Substitutions in a nanobody against a Thermoprotei clan AA aspartic protease

Target, a clan AA aspartic protease from Thermoprotei: MAFHVGITFAEVEISGRRYRALVDTGFNGELVVSRRVAEEAGLRPFRTRERVLADGRVVKTGVAVAVVKINGEETEAFVEILDELPLDVLIGVYALERLGYVVDPRTGRLEKIGMYLI

Starting nanobody (VHH), numbered sequentially rather than by an antibody scheme: QVQLQESGGGLVQPGGSLRLSCAASGSISSPHVMGWYRQAPGKQREPVAISNSGGETDYAEPVKGRFTISRDNAQNKVYLQMNSLKPEDTAVYYCWLMKSFGLDVSWGQGTQVTVSS

A model of the two together, with the target as the first chain:
Amino acid sequence: MAFHVGITFAEVEISGRRYRALVDTGFNGELVVSRRVAEEAGLRPFRTRERVLADGRVVKTGVAVAVVKINGEETEAFVEILDELPLDVLIGVYALERLGYVVDPRTGRLEKIGMYLI
Amino acid sequence: QVQLQESGGGLVQPGGSLRLSCAASGSISSPHVMGWYRQAPGKQREPVAISNSGGETDYAEPVKGRFTISRDNAQNKVYLQMNSLKPEDTAVYYCWLMKSFGLDVSWGQGTQVTVSS
């Protein structure tokens, strides 16, 4: 079956710095960044969050708020910081929904909905 | 559970090449991403290269044009061909796998790459 459901790449800007992000529509969240990206972008966590993995392990993330630009469109988003993240930026379903994006199941690419009706 | 085993590291002169290999085993049945990151002594970990199961790739800026990630989906392996190596590429290189639908990341043990005269 098709591979492209749930995983693709997109461009994101966080506090004026550009990154290539992995989009995972199965991730219930907005953005997750590595410690390095958080430091580069000046993110300041105001709380922690716990996430329980499928095997029962618990991971903790720091939570910050930032203005992010995804494919040229800005939104305010929660940005979680995960030291173990092996990539720069992960974008979850909640950030996509704020901007009216869906993932095209045939191509795995982000498609803008709603904005085309204006 | 996913288990990862790296190989192919070593000592090489500047300008040389190495090919890293990572074999993944265990429950790998959904969309997933594999990649490489590295850590030099006293520095933070940094991403190197990413490949999803559909063959899309991305590279960290310092390695673009010199490193190539590739996959063998039949054997659940990922490779990193490293060309034109520089002393600043010296690091422990880690393979990783992230399953879709969460922050479930598995890491390998790492393989040392040393680039020196």

The structures and binding effects described here may be plausible, but all are computed and none is measured.

1. The first candidate carries N52T in CDR2 and is predicted to improve binding over the starting nanobody. The original asparagine only grazes the target's I7 and F9, whereas threonine settles against both. These strand residues are hydrophobic, and a short branched side chain with a methyl group probably suits them better than a polar amide does. This candidate becomes the template, the design on which further substitutions are made and against which they are judged.

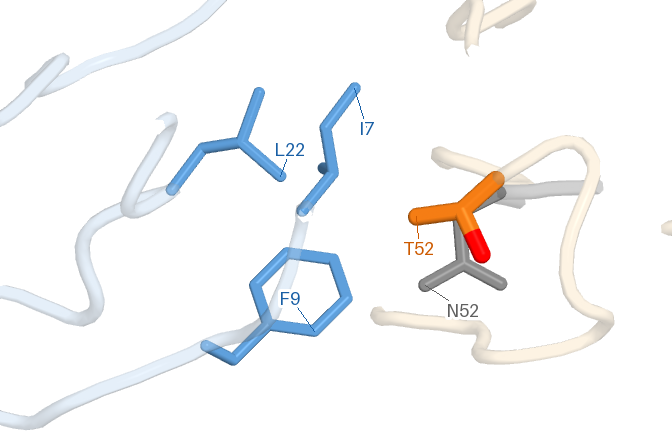
N52T beside target I7, F9 and L22, with the old side chain in gray, the new one in orange and the target's residues in blue. Only one of the repeated predictions is pictured each time, with dashes for its possible hydrogen bonds; the text follows the consensus of the predictions, so the two can differ.

2. For S100R+V105Q, both in CDR3, the predicted effect is strongly negative. In the template, S100 forms a hydrogen bond with target D24, and V105 rests against target P86. The candidate cannot be placed reliably on the target, so there are no new contacts to interpret. Crowding by the long arginine and loss of the nonpolar valine are both possible causes, but they cannot be separated. The template is unchanged.

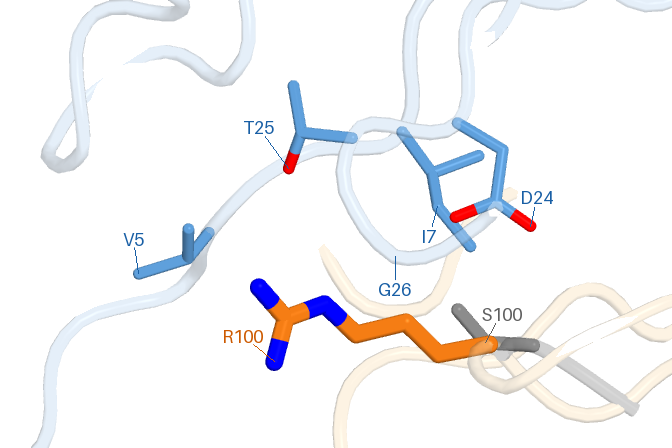
S100R with target V5, I7, D24, T25 and G26.

3. L103K+D104Q, at neighboring CDR3 positions, is predicted to impair binding. The binder's L103 sits among target F27, V32 and L82, while its D104 lies against target L53 and makes a salt bridge with R57. The replacements hardly reach the target: lysine brushes N28 and A54, and glutamine only A54. Binder E56 also loses contact with target T8. A charged side chain is a poor match for a hydrophobic patch, although this pair does not isolate that effect. Neither substitution is kept.

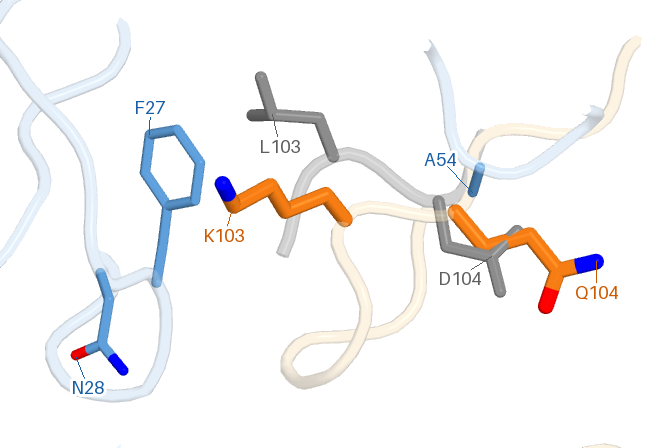
L103K+D104Q near target F27, N28 and A54, with the old binder laid onto the new pose.

4. With D104P in CDR3, the predicted effect is negative. Proline lies against target L53, A54 and D55. It removes the aspartate's close approach to the like charge of D55, but also its salt bridge with target R57. Proline restricts the backbone and has no amide hydrogen to donate, so the cost may lie in the shape of the loop and need not come from the missing charge. The template keeps D104.

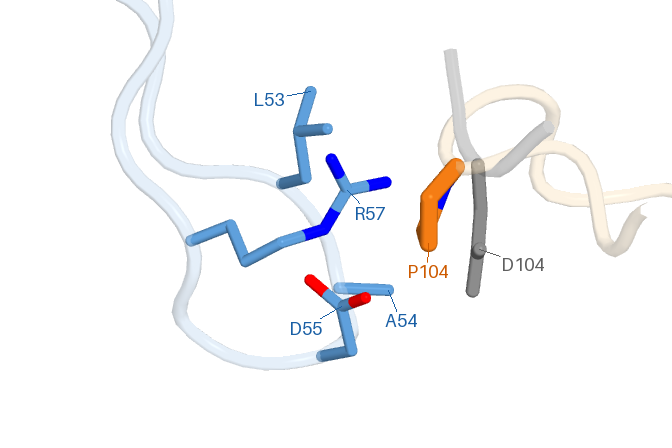
D104P with target L53, A54, D55 and R57.

5. The candidate I50W+S100I, spanning CDR2 and CDR3, is predicted to impair binding and is dropped. Tryptophan meets the same target residues as the old isoleucine, F9 and L87, so its bulk finds no new partner. At binder position 100, a hydrogen bond to target D24 gives way to a nonpolar contact with I7. Further along the loop, L103 leaves target V32 and L82, and D104 shifts from target L53 to A54. CDR3 appears to be displaced, and either substitution could be responsible.

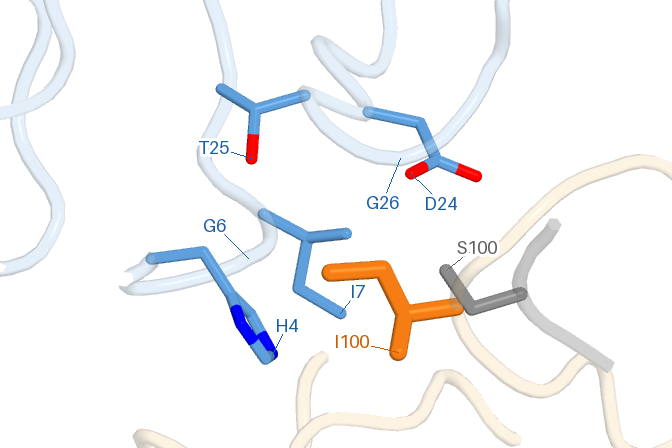
S100I with target H4, G6, I7, D24, T25 and G26.

6. S100G in CDR3 leaves predicted binding about the same. Glycine has no hydroxyl to offer target D24 and only skims V5, I7, D24 and G26 on the target. The binder's neighboring F101 also loses its contact with target G26. The serine's hydrogen bond therefore seems dispensable in this template, perhaps because such a bond partly replaces ones that both partners could make with water. With no gain from the change, S100 stays.

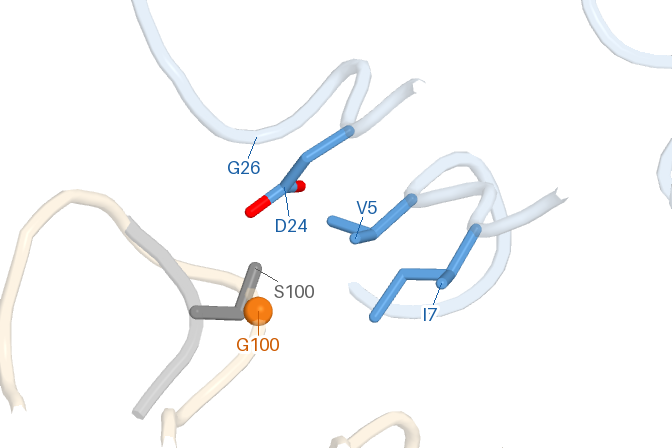
S100G with target V5, I7, D24 and G26.

7. The predicted effect of L103Y, in CDR3, is negative. Tyrosine forms hydrogen bonds with target R51 and E80 and lies against those residues, T61 and L82, but it gives up leucine's contacts with target F27 and V32. Elsewhere, binder E56 loses its hydrogen bond and packing with target T8, and binder S100 its hydrogen bond with target D24. The new polar interactions apparently do not repay these losses, so a better-connected side chain need not mean a better design. Leucine is retained.

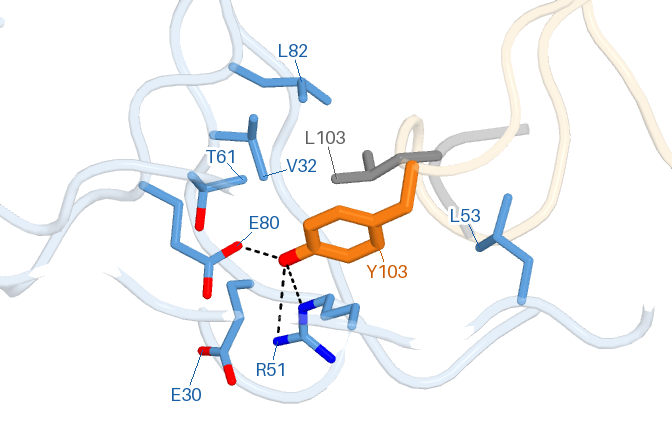
L103Y among target V32, R51, T61, E80 and L82.

8. At the same position, L103R is predicted to impair binding severely. Arginine abandons the target's F27, V32 and L82 and makes only a glancing contact with A54. The damage spreads: binder D104 loses both target L53 and the salt bridge with R57, and framework W107 comes away from target E84. This single substitution supports the inference that a nonpolar residue at position 103 anchors the surrounding loop. The template stands.

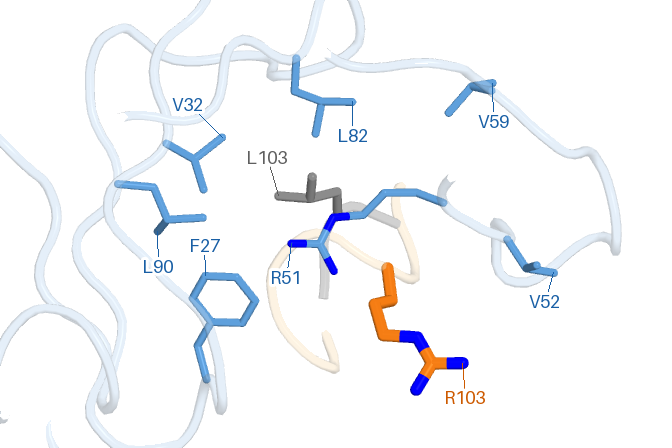
L103R with target F27, V32, R51, V59, L82 and L90.

9. For D104N in CDR3, the predicted effect is neutral. Asparagine touches target A54 instead of L53, and framework Q44 gains a contact with target R36. Removing the charge ends both the attraction to target R57 and the repulsion from D55, which may roughly cancel. Since the salt bridge can go without an evident penalty, the result for D104P more likely reflects proline's backbone constraints. The substitution is not adopted.

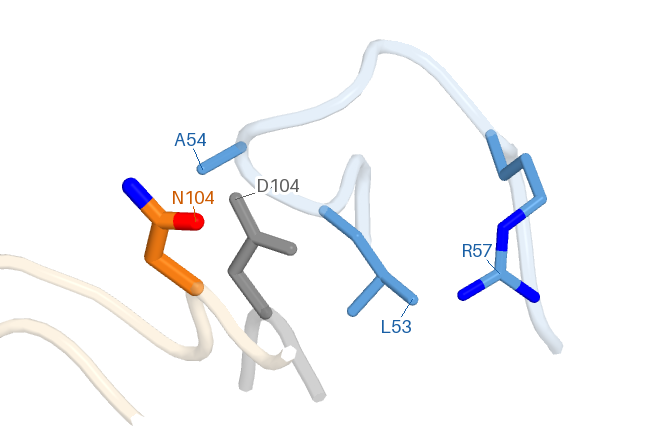
D104N with target L53, A54 and R57.

10. D58Y in CDR2 is predicted to make little difference to binding. Both side chains lie against target F9 and R20, but only aspartate makes a salt bridge with the arginine. An aromatic ring can interact favorably with both phenylalanine and arginine, which may compensate for the lost charge pairing. D58 remains in the template.

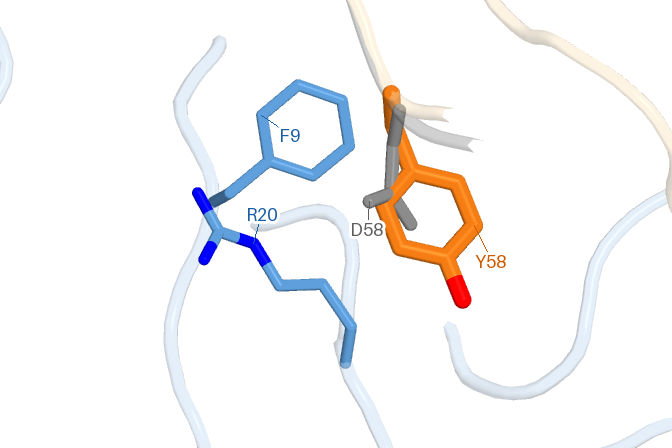
D58Y beside target F9 and R20.

11. Predicted binding is essentially unchanged by F101A in CDR3. Alanine keeps the contact with target G26, and a backbone hydrogen bond to target D24 appears, while binder L103 loses touch with target V32. The phenyl ring seems to contribute little that the smaller residue cannot make up for. The template stays as it is.

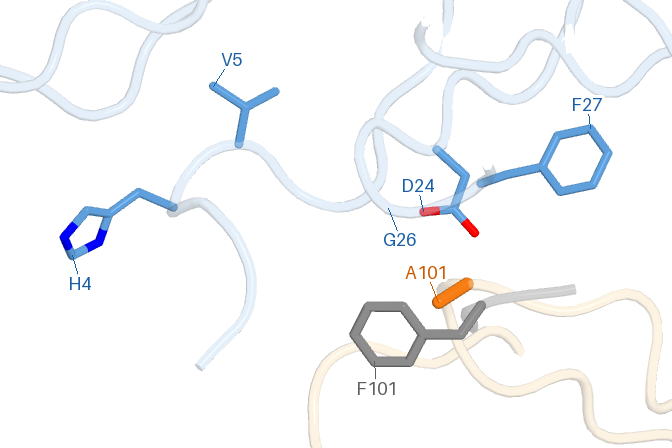
F101A with target H4, V5, D24, G26 and F27.

12. V33H, in CDR1, is predicted to improve binding greatly. Valine offers only nonpolar contact with target I7 and L22, whereas histidine stays against L22 and forms a hydrogen bond with target D24. Its ring probably suits a spot where a hydrophobic residue and a carboxylate lie close together. Elsewhere, binder Q44 meets target R36, binder R45 forms a hydrogen bond with the backbone of target D83, and binder L103 reaches target R51. In exchange, the binder's P31 and T52 lose target I7, and its I50 loses target L87. The template is now N52T+V33H.

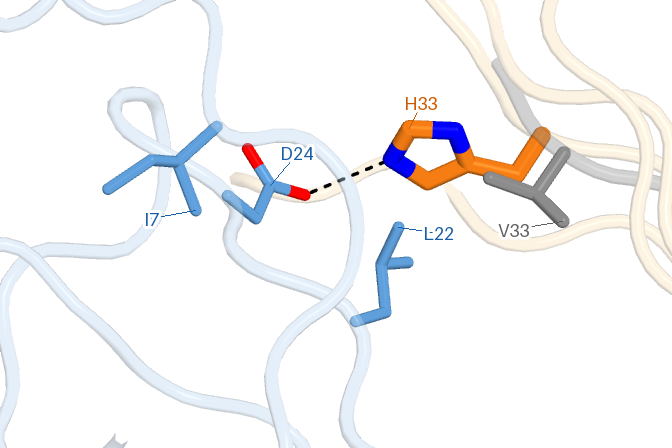
V33H beside target I7, L22 and D24.

13. With P31S in CDR1, the predicted effect is negative. Neither proline nor serine holds a persistent contact with the target here, so direct contacts do not explain the result. The losses occur elsewhere, where binder Q44, R45 and E56 part from target R36, D83 and T8, respectively. Proline may help hold CDR1 in a shape that positions the whole nanobody, and it is kept.

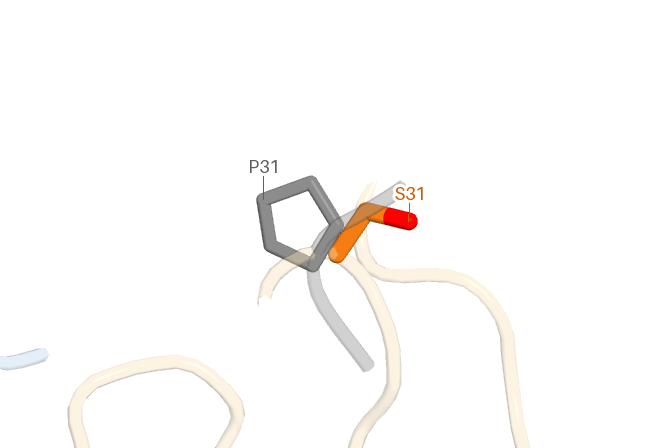
P31S, with no target residue close enough to be drawn.

14. G102T in CDR3 is predicted to impair binding. Again, neither the old nor the new residue steadily engages the target. However, binder D104 now lies near the like charge of target D55, and binder R45 loses its hydrogen bond to target D83. Glycine can adopt backbone angles that are difficult for threonine, so an altered turn is a reasonable, unproven explanation. G102 stays.

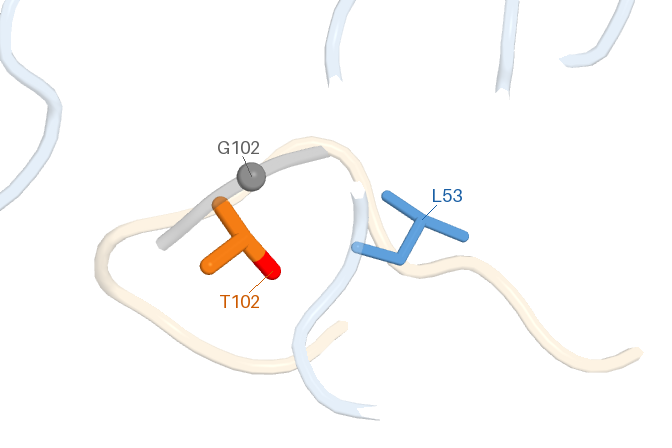
G102T with target L53.

15. The CDR3 pair S100L+V105I has a negative predicted effect. In this template, S100 only lightly touches target D24, G26 and F27, and leucine instead leans on target I7. Isoleucine at binder position 105 keeps valine's contact with target P86. The binder gains further packing around target I7 and L22, but loses the hydrogen bonds from H33 to target D24 and from R45 to target D83, along with the contact of E56 with target T8. Added bulk near D24 may disturb the histidine, although the two substitutions are not tested separately. Both are discarded.

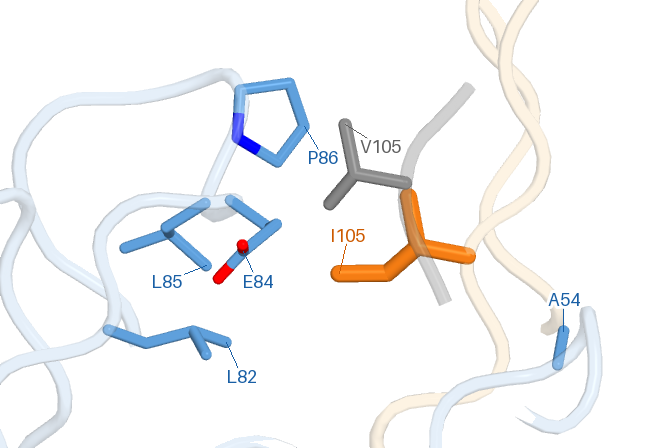
V105I with target A54, L82, E84, L85 and P86.

16. The CDR3 pair M98F+F101A has a positive predicted effect. Methionine makes only faint contact with target L22, L85, P86, L87 and L90, whereas phenylalanine sits firmly against L85, P86 and L90. Binder position 101 stays at the margin, near target G26. The binder's H33 and T52 pick up target I7 and its V105 gains target E84, while its E56, W96 and L103 lose target T8, L87 and L82, respectively. A rigid ring filling a hydrophobic patch is the likeliest explanation, since F101A alone is neutral on an earlier template, but M98F is never tested by itself. Both substitutions enter the template.

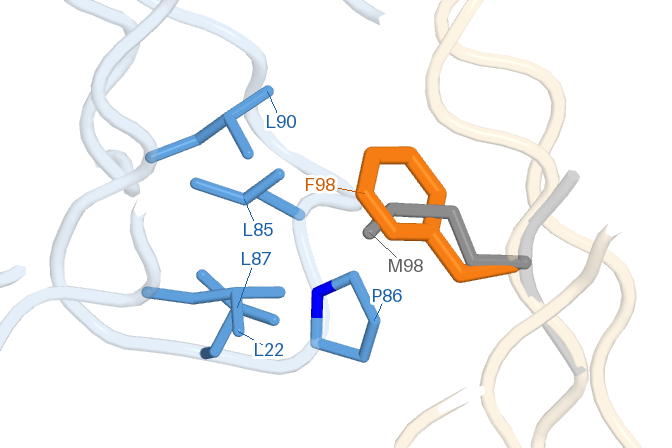
M98F among target L22, L85, P86, L87 and L90.

17. D58Y+L103G, in CDR2 and CDR3, is predicted to impair binding sharply. Tyrosine again keeps contact with target F9 and R20 without the salt bridge. Glycine cannot replace leucine's packing against target F27, V32 and R51, and merely brushes F27 and L53. Binder F98 loses target L85, and binder D104 trades its salt bridge with target R57 for a hydrogen bond to the backbone of A54. New contacts from binder I50 and W96 to target L87 do not rescue the candidate. The earlier neutral result for D58Y points toward L103G as the cause, without isolating it. Neither is carried forward.

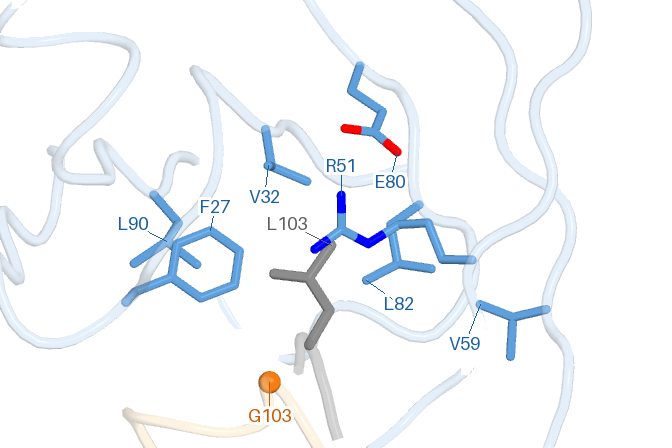
L103G with target F27, V32, R51, E80, L82 and L90.

The best design overall is candidate 16, which carries N52T+V33H+M98F+F101A. It is predicted to bind far better than the starting nanobody, and its interface is modelled with confidence.

Final sequence: QVQLQESGGGLVQPGGSLRLSCAASGSISSPHHMGWYRQAPGKQREPVAISTSGGETDYAEPVKGRFTISRDNAQNKVYLQMNSLKPEDTAVYYCWLFKSAGLDVSWGQGTQVTVSS

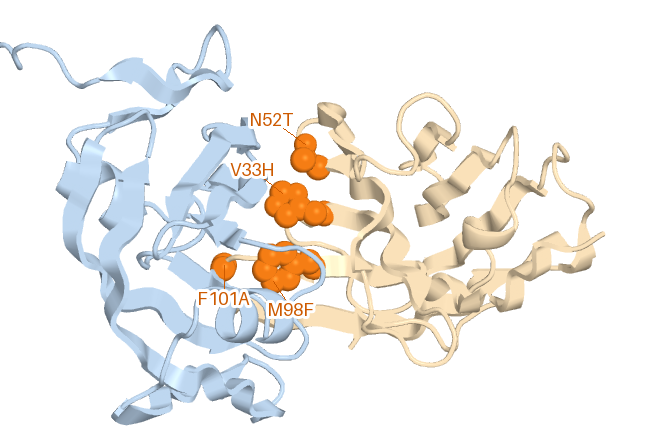
The whole final complex, with the target in pale blue, the binder in pale orange and the side chains that differ from the start as orange spheres.

Against this target, the predictions favor well-fitted nonpolar side chains together with a well-placed polar partner for the target's D24. Histidine at binder position 33 supplies that hydrogen bond while lying against target I7 and L22, and threonine at 52 covers target I7 and F9. Phenylalanine at binder position 98, introduced with alanine at 101, fits against target L85, P86 and L90. Leucine at 103 occupies the patch around target F27 and V32. Around these, the binder's Y37, W96, V105 and W107 gather on target P86, and framework Q44 and R45 form hydrogen bonds with target E39 and the backbone of D83.

The predictions are tolerant of D58Y, S100G, F101A and D104N taken singly, so not every salt bridge or hydrogen bond is essential. They disfavor every candidate that replaces the binder's L103, whether with a positive charge, tyrosine or glycine. They also disfavor the candidates with a bulky residue at binder position 100, although each carries a second substitution. Finally, they favor preserving the residues that probably shape the binder's loops: keeping P31 and G102, and avoiding proline at 104.